Reading substitutions in a minibinder for a RecJ OB domain

The target is a RecJ OB domain-containing protein from Weeksellaceae.

Target sequence, which may be one domain of the protein: MFNFKDLGITPKNTQFTGKKIDMDDIINIEIIVHGFEIKDSTKKHGTKYLTLQIEKDQIKRVVFTGSKNLIDLIQQVPKDKFPFKTTIAKQDKRLEFT

Starting minibinder sequence: SYAREFLAILSAYDDPEDGAEAALSAMTPDQLREAARSGELDGPLYEDGDEFYVVVEFGDEFYVLTARDTDDRLVYIEADLIEADQ

Here is the predicted structure of the unmutated complex.
């Protein structure tokens, strides 16, 4: 029987690295997405926001977005496909990974 | 608690920038960290260097509040709306 700590498992790191960058400053720019976190509103049912750990020009940054489309898409990415390279584009007034 | 004090100050204002400045200015960095650890804030606290980012709910929207630790005081920088449905 093992203690949890003896298994060599590192607890999930929910902290992000790097300074905040606006979504508008990374549109149509190649980035690497290292991870994400989704939080739900405690006040308004169904309202969520997405936090992305990204890398732009080899510099770690954090971006926040309430885009429902990006949230839906990133939740479909298998965990073993992180990090992944992408460009975030606005198509038909919606953000999407390309 | 520091979290309840922070949120009470924030909610006393109609303008999120005014509320954010007042609420952040009422806290030291350690007090804001304690507020975040209590689990009573609307969202997480994140630090990078001397900058603090905290997500709050104001009205029915999310804002990222940014402050800088200057001489053990939080100096307000901005409150940015997290835009939904772009």
């Amino acid at each position: 029987m093992f203690n949890f700590k003896d298994l060599g498992i590192t607890p999930k790191n929910t902290q992000f690295t790097g300074k905040k960058i606006d979504m508008d400053d990374i549109i149509n720019i190649e980035i690497i997405v290292h991870g994400f976190e989704i939080k739900d509103s405690t006040k308004k049912h169904g309202t969520k926001y997405l936090t992305l750990q990204i890398e732009k020009d080899q510099i770690k940054r954090v971006v926040f977005t309430g885009s429902k489309n990006l949230i839906d898409l990133i939740q479909q990415v298998p965990k073993d496909k992180f990090p992944f390279k992408t460009t975030i584009a606005k198509q038909d007034k919606r953000l999407e990974f390309t | 608690s520091y979290a309840r004090e922070f949120l009470a100050i924030l909610s006393a204002y109609d303008d999120p920038e005014d509320g954010a400045e007042a609420a952040l200015s009422a806290m030291t960095p350690d007090q804001l960290r304690e507020a975040a650890r209590s689990g009573e804030l609307d969202g997480p606290l994140y630090e990078d260097g001397d900058e603090f980012y905290v997500v709050v709910e104001f009205g029915d929207e999310f804002y990222v509040l940014t402050a800088r630790d200057t001489d053990d005081r939080l100096v307000y920088i901005e409150a940015d709306l997290i835009e939904a449905d772009q």

All structures and binding changes here are computed predictions, with no measurement behind them.

Suppose the first round changes the binder's alanine 84 to aspartate and aspartate 85 to leucine. Is that an upgrade for binding? Yes, a predicted upgrade. Both old loop residues only graze the target. Now Asp84 forms a salt bridge with target Lys68, while Leu85 rests on target Ser67 and Leu95 and makes backbone-to-backbone hydrogen bonds with Gly66 and Lys68. Binder Gln86 adds a similar bond to target Asn69. The tail seems better anchored, though neither substitution can take sole credit. This design becomes the reference, the best so far, on which new substitutions are made and judged.

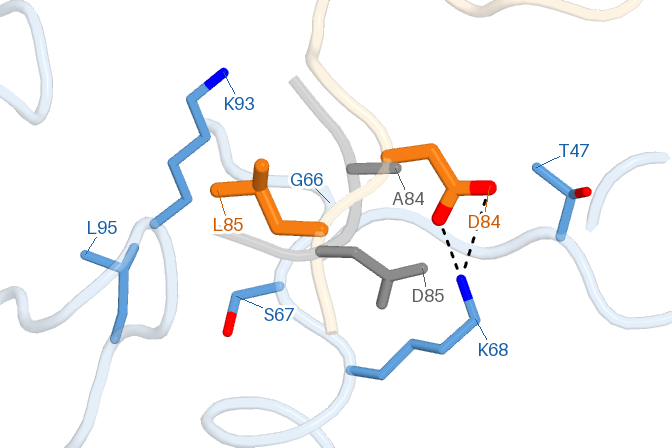
Alanine 84 to aspartate and aspartate 85 to leucine, with old side chains gray, new ones orange, and target residues including Gly66, Ser67, Lys68 and Leu95 blue. Only one of the repeated predictions is pictured each time, with dashes for its possible hydrogen bonds; the text follows the consensus of the predictions, so the two can differ.

Does the valine 55 to leucine variant hold on to the target more tightly? Seemingly not; its predicted grip loosens sharply, and valine stays. From the binder's second strand, Val55 sits against the rings of target Tyr49 and Phe64. Leucine keeps only Phe64, and binder Phe62 and Val64 lose some of their own packing. Polar contacts gained elsewhere do not compensate. The longer side chain probably upsets a close fit.

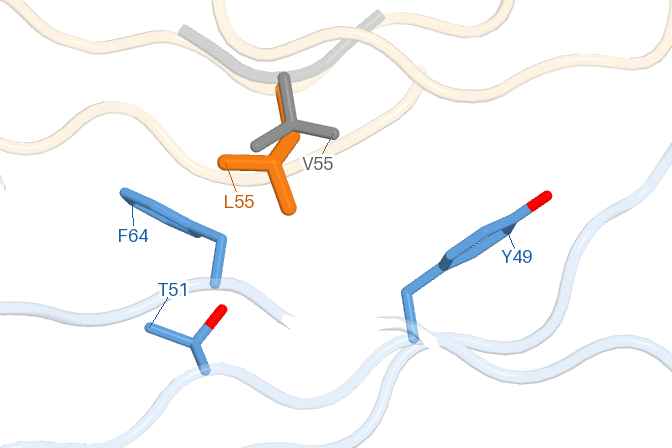
Valine 55 to leucine, with target Tyr49, Thr51 and Phe64.

Does changing aspartate 42 to arginine disrupt the binder's association with the target? No, modelled association is promoted, and Arg42 joins the reference. The loop aspartate pairs with target Lys43 in the starting design but has no lasting partner going into this round. Arginine lies against target Thr42. Binder Glu57 also engages target Thr42 and Lys43 more fully, and binder Tyr46 reaches target Val62, so part of the benefit may be indirect.

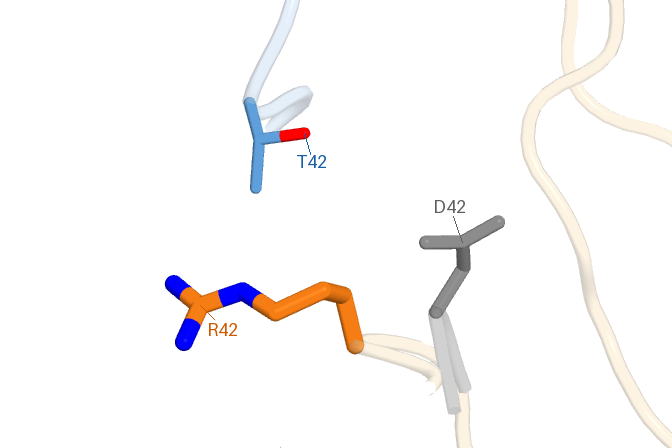
Aspartate 42 to arginine, beside target Thr42.

Suppose the next round takes aspartate 84 to glutamate. Does that improve binding? No, the prediction is more of a wash, and Asp84 remains. The longer acid keeps the salt bridge to target Lys68, leans on that residue and also pairs with target Lys44. Salt bridges at a protein surface compete with water and restrict flexible side chains, which may be why another brings no clear gain.

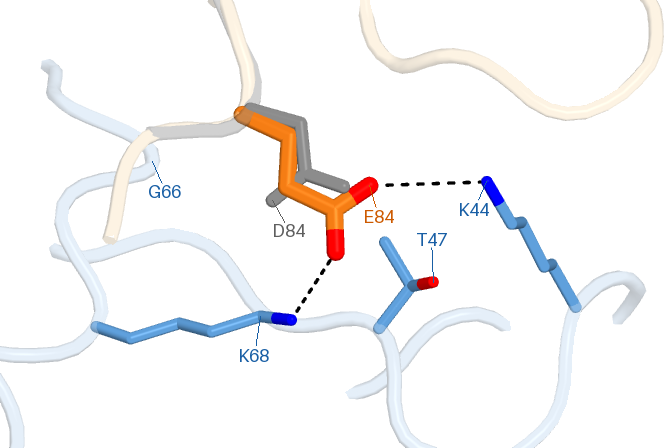
Aspartate 84 to glutamate, with target Lys44, Thr47, Gly66 and Lys68.

With aspartate 48 to glutamine and tyrosine 53 to serine, does the binder hold on more tightly? Apparently not; the computed grip is far looser, and the pair is dropped. On the first strand, Gln48 preserves the hydrogen bond to the backbone of target Gly18 but lacks the charge for a salt bridge with Lys19. On the second, the Tyr53 ring lies along target Lys19 and Lys20, whereas serine hardly reaches Lys20. Either loss, or both, could be responsible.

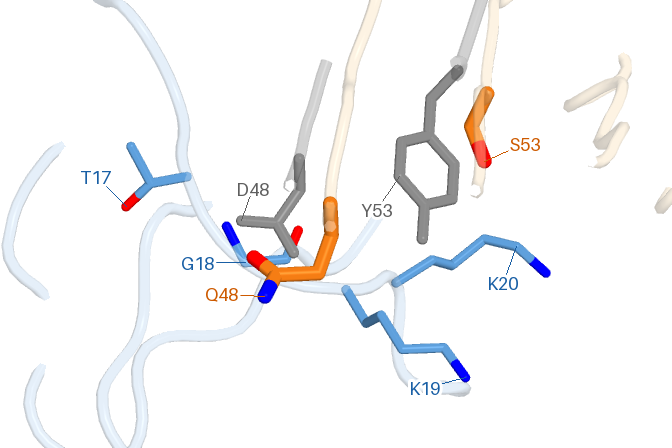
Aspartate 48 to glutamine and tyrosine 53 to serine, with target Thr17, Gly18, Lys19 and Lys20.

Do arginine 37 to serine and glutamate 57 to glutamine disrupt association? Yes, the predicted disruption is severe, and neither is kept. Arg37, on the binder's third helix, merely brushes target Thr10, and serine has no stable contact. Glu57, on the second strand, nestles against target Ser41, Thr42 and Lys43, hydrogen bonding to side chains and backbone. Glutamine retains only the bond to Ser41. That makes position 57 the likelier cause, although the round does not isolate it.

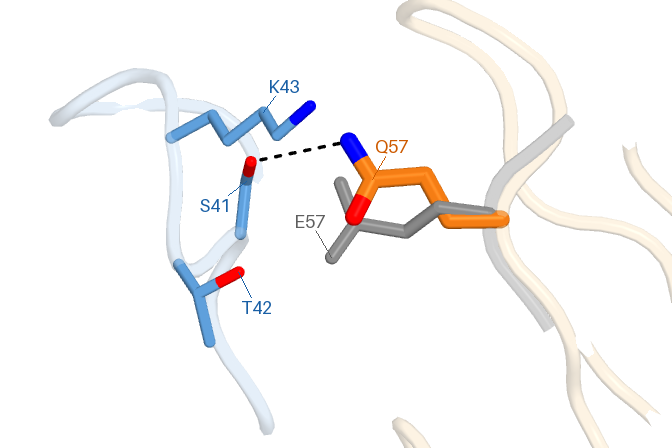
Glutamate 57 to glutamine, with target Ser41, Thr42 and Lys43.

Suppose the substitution is aspartate 48 to leucine. Would that be an upgrade? No, it is a predicted downgrade, so aspartate stays. Leucine touches target Phe16, Thr17, Gly18 and Val62, but gives up the hydrogen bond to Gly18 and the salt bridge to Lys19. Contacts shift elsewhere too, with binder Arg68 coming near the like charge of target Lys19. Broader packing seems a poor trade for a well-placed acid.

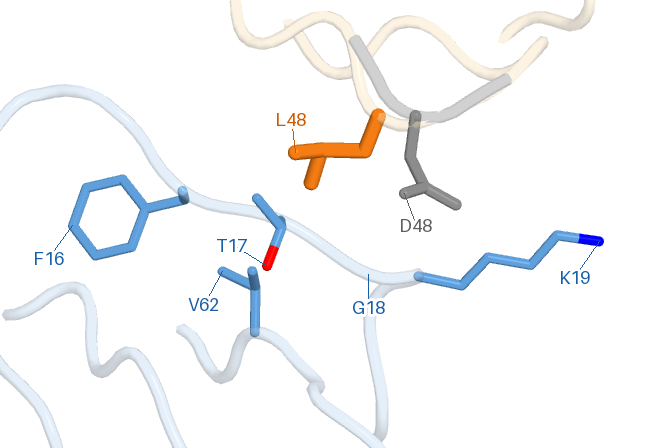
Aspartate 48 to leucine, with target Phe16, Thr17, Gly18, Lys19 and Val62.

Does a variant carrying glutamate 57 to aspartate and leucine 85 to aspartate grip more firmly? Seemingly not; its modelled hold loosens, and the reference stands. Asp57 keeps much of the network around target Ser41 to Lys43, but no longer packs against Thr42. Asp85 finds hydrogen bonds to target Ser67 and Leu95 while losing the backbone pairing with Gly66 and Lys68. Binder Arg42 also ends up near the positive charge of target Lys43. The costs of the two substitutions cannot be separated.

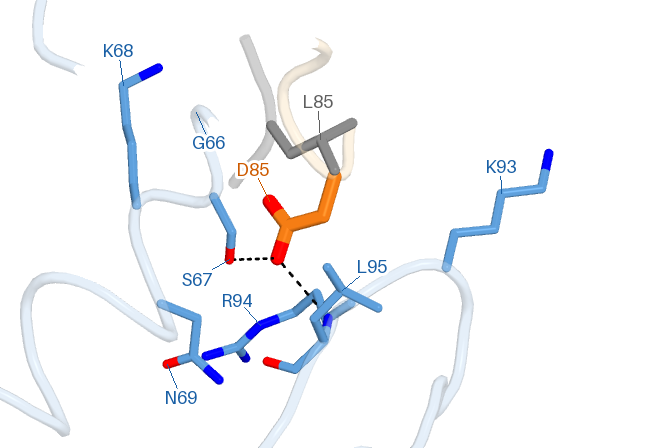
Leucine 85 to aspartate, with target Gly66 to Asn69 and Lys93 to Leu95.

Does glutamine 86 to alanine disturb association? No, predicted association is essentially unaffected, and glutamine is retained. At the end of the binder chain, Gln86 now only skims the target, while alanine makes backbone hydrogen bonds with target Lys68 and Asn69. These bring no clear advantage, and the glutamine side chain appears to contribute little.

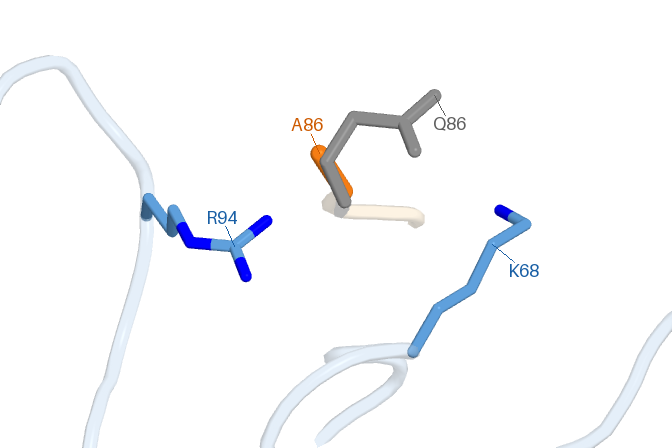
Glutamine 86 to alanine, near target Lys68 and Arg94.

Suppose a round changes glutamate 83 to asparagine. Is that a step up for binding? No, the computed result is a step down, and Glu83 stays. Either loop residue makes the same backbone hydrogen bond with target Gly66. The losses are next door: binder Asp84 parts from target Lys68, and binder Leu85 loses its bond to target Gly66 and its packing against Ser67. Position 83 may help set the shape of the tail.

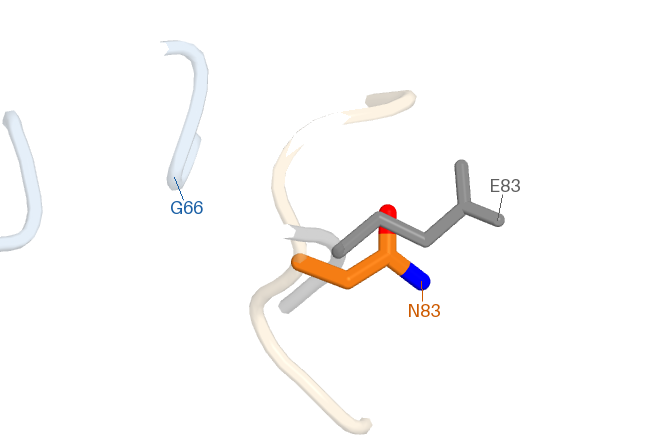
Glutamate 83 to asparagine, beside target Gly66.

Is the hold tighter with arginine 37 to alanine and isoleucine 82 to valine? It appears not; the predicted grip weakens, and both are set aside. Ala37 gives up only a glancing touch on target Thr10. In the binder's tail, Ile82 spans target Tyr49, Phe64 and Thr65, and valine, one carbon smaller, no longer reaches Tyr49. That gap is a plausible cause, though an effect from position 37 cannot be excluded.

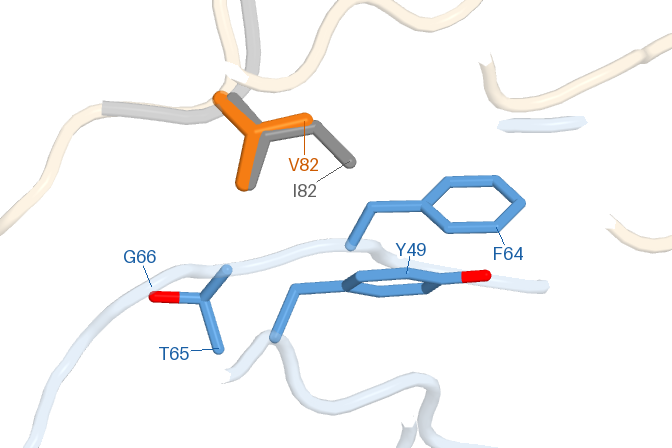
Isoleucine 82 to valine, with target Tyr49, Phe64, Thr65 and Gly66.

Does phenylalanine 62 to leucine disrupt the binder's association with the target? Yes, modelled association suffers greatly, so Phe62 remains. From the third strand, its ring covers target Ser41, Thr47, Lys48 and Tyr49. Leucine meets only Tyr49, and binder Arg42 and Glu57 lose packing against target Thr42 and Ser41, respectively. Both side chains are hydrophobic, so the broad, flat shape of the ring is probably what counts.

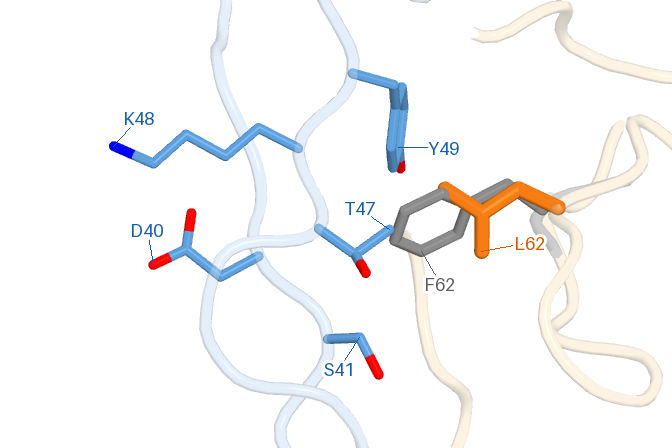
Phenylalanine 62 to leucine, with target Asp40, Ser41, Thr47, Lys48 and Tyr49.

Suppose the binder takes proline 44 to threonine. Would that be an upgrade for binding? Yes, a predicted upgrade, and Thr44 enters the reference. This loop position is at the fringe of the interface: proline lightly touches target Glu37 and Tyr49, and threonine is just as light on target Asn13 and Tyr49. Those contacts do not explain the gain. Removing proline's backbone constraint might let the loop and neighboring strand settle better.

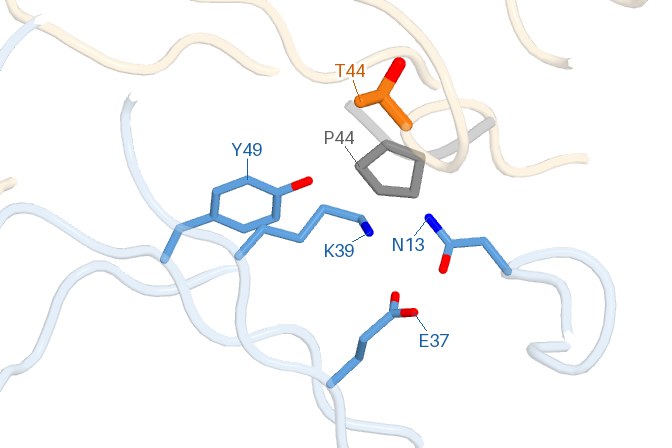
Proline 44 to threonine, with target Asn13, Glu37, Lys39 and Tyr49.

Does the tyrosine 46 to tryptophan variant cling more tightly? Seemingly not; its computed grip slackens, and tyrosine is kept. In the current reference, this first-strand residue sits among target Asn13, Phe16, Thr51 and Phe64 and hydrogen bonds to Glu37 and Thr51. Tryptophan lies against target Thr14, Phe16, Val62 and Phe64 and bonds to the Gly18 backbone instead. Tyrosine's smaller ring and hydroxyl seem better matched to this partly polar site.

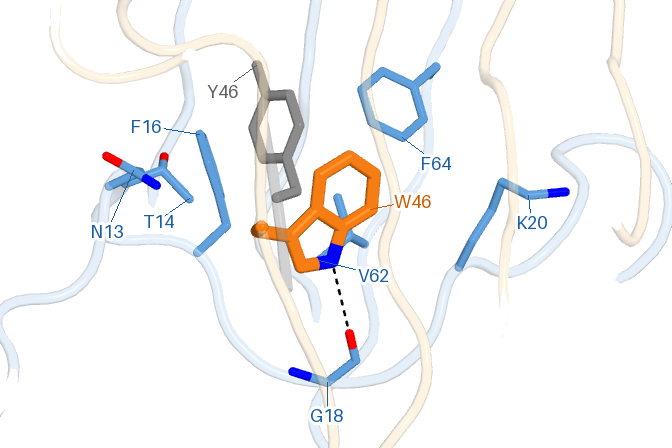
Tyrosine 46 to tryptophan, with target residues including Thr14, Phe16, Gly18, Val62 and Phe64.

Does valine 64 to tyrosine interfere with association? Yes, association is predicted to weaken, and valine stays. On the third strand, either residue rests against target Lys20 and Phe64, and tyrosine adds hydrogen bonds to Lys20 and Asp22. However, binder Tyr46 loses target Phe64, binder Asp48 loses its salt bridge, and binder Glu57 loses its bond to the backbone of target Lys43. Making room for the ring may cost more than its new bonds return.

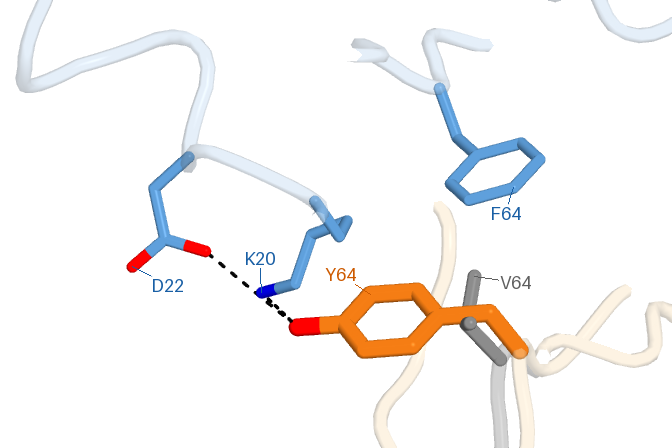
Valine 64 to tyrosine, with target Lys20, Asp22 and Phe64.

Suppose the change is isoleucine 82 to threonine. Does binding benefit? No, the prediction is a large downgrade, and Ile82 remains. Threonine keeps target Thr65 but loses Tyr49 and Phe64, and binder Leu85 slips from target Gly66 and Ser67. Together with the earlier valine variant, this suggests that the position needs enough nonpolar bulk to reach both aromatic rings.

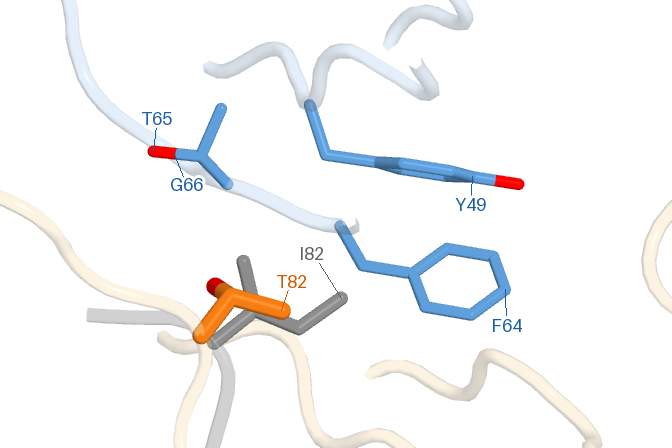
Isoleucine 82 to threonine, with target Tyr49, Phe64, Thr65 and Gly66.

Does the glycine 39 to aspartate variant hold the target more tightly? Apparently not; its predicted grip stays similar, and the reference keeps glycine. Neither residue makes a persistent contact from this binder loop. Although the target site is rich in lysines, an added acid seems to offer little without a partner in reach.

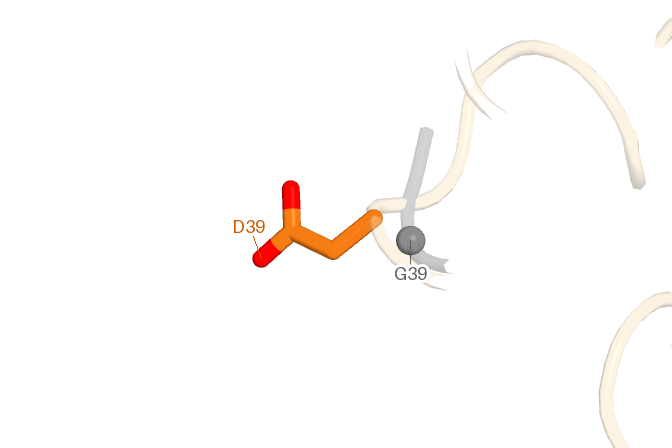
Glycine 39 to aspartate, with no target residue near enough to be drawn.

Does valine 55 to glutamine disrupt association? Yes, computed association is badly disrupted, and valine stays again. Glutamine makes only faint contact with target Lys39, Tyr49, Thr51 and Phe64. As with leucine here, binder Phe62 comes away from target Thr47 and Lys48. Since a polar and a nonpolar replacement both fare so poorly, valine's compact shape probably matters as well as its hydrophobicity.

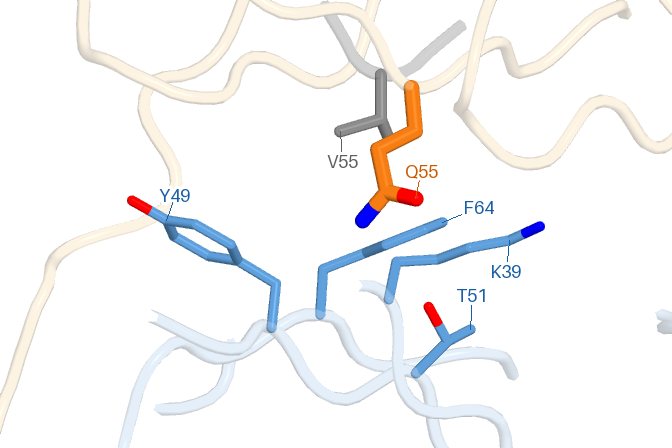
Valine 55 to glutamine, with target Lys39, Tyr49, Thr51 and Phe64.

Suppose a round turns glycine 43 to tyrosine. Is that an upgrade? No, predicted binding is about even, and glycine is retained. This loop glycine hydrogen bonds through its backbone to target Asn13, whereas tyrosine bonds to target Thr42 and leans on Tyr49. Neighboring binder residues gain packing, but Asp48 loses its salt bridge to target Lys19 and Glu57 its bond to the backbone of target Lys43. Gains and losses appear to cancel.

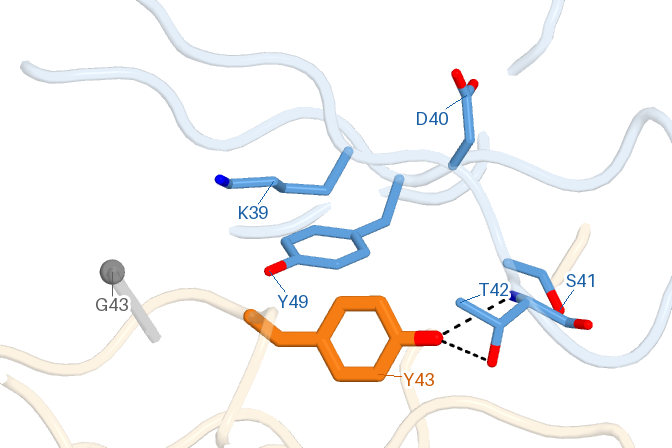
Glycine 43 to tyrosine, with the old binder laid onto the new pose beside target Lys39 to Thr42 and Tyr49.

The best design overall carries aspartate 42 to arginine, proline 44 to threonine, alanine 84 to aspartate and aspartate 85 to leucine. Its predicted binding is far better than that of the starting design, and its interface is modelled with confidence.

Final sequence: SYAREFLAILSAYDDPEDGAEAALSAMTPDQLREAARSGELRGTLYEDGDEFYVVVEFGDEFYVLTARDTDDRLVYIEADLIEDLQ

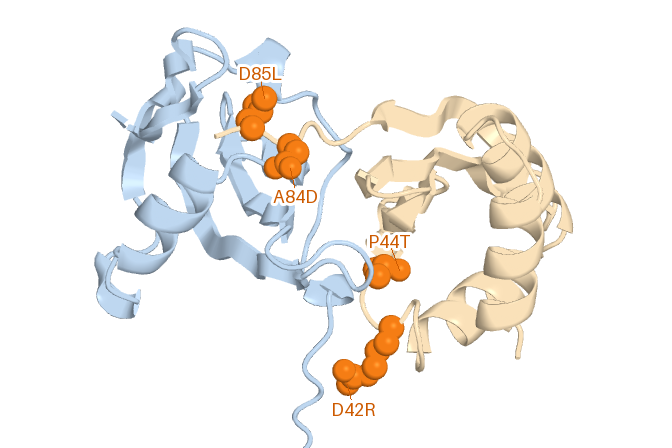
The whole final complex, with the target pale blue, the binder pale orange and the side chains that differ from the start as orange spheres.

For this target, the predictions favor a closely fitted hydrophobic center around its Tyr49 and Phe64. The binder supplies compact valines at 55 and 64, a flat aromatic ring at 62 and the full reach of isoleucine at 82. Binder Tyr46 extends this center with a ring for target Phe16 and Phe64 and a hydroxyl for Glu37 and Thr51.

Around the center, they favor acids with specific partners: binder Asp48 for target Gly18 and Lys19, and binder Glu57 for the target loop from Ser41 to Lys43. Binder Tyr53 lies along target Lys19 and Lys20, though the evidence for positions 53 and 57 comes from paired substitutions. Binder Glu78 and Asp80 also pair with target Lys20 but are untested. The favored tail runs along target Gly66 to Lys68, with Glu83, either acid at 84 and leucine at 85. Arg42 and Thr44 in the binder are favored as well, perhaps indirectly, since neither is a firm contact in the final complex.

The predictions argue against enlarging the central valines or Tyr46, trimming Phe62 or Ile82, putting polar residues at 55 or 82, and removing well-placed acids. New contacts at one position often come with losses at others, so a substitution is best judged across the whole interface.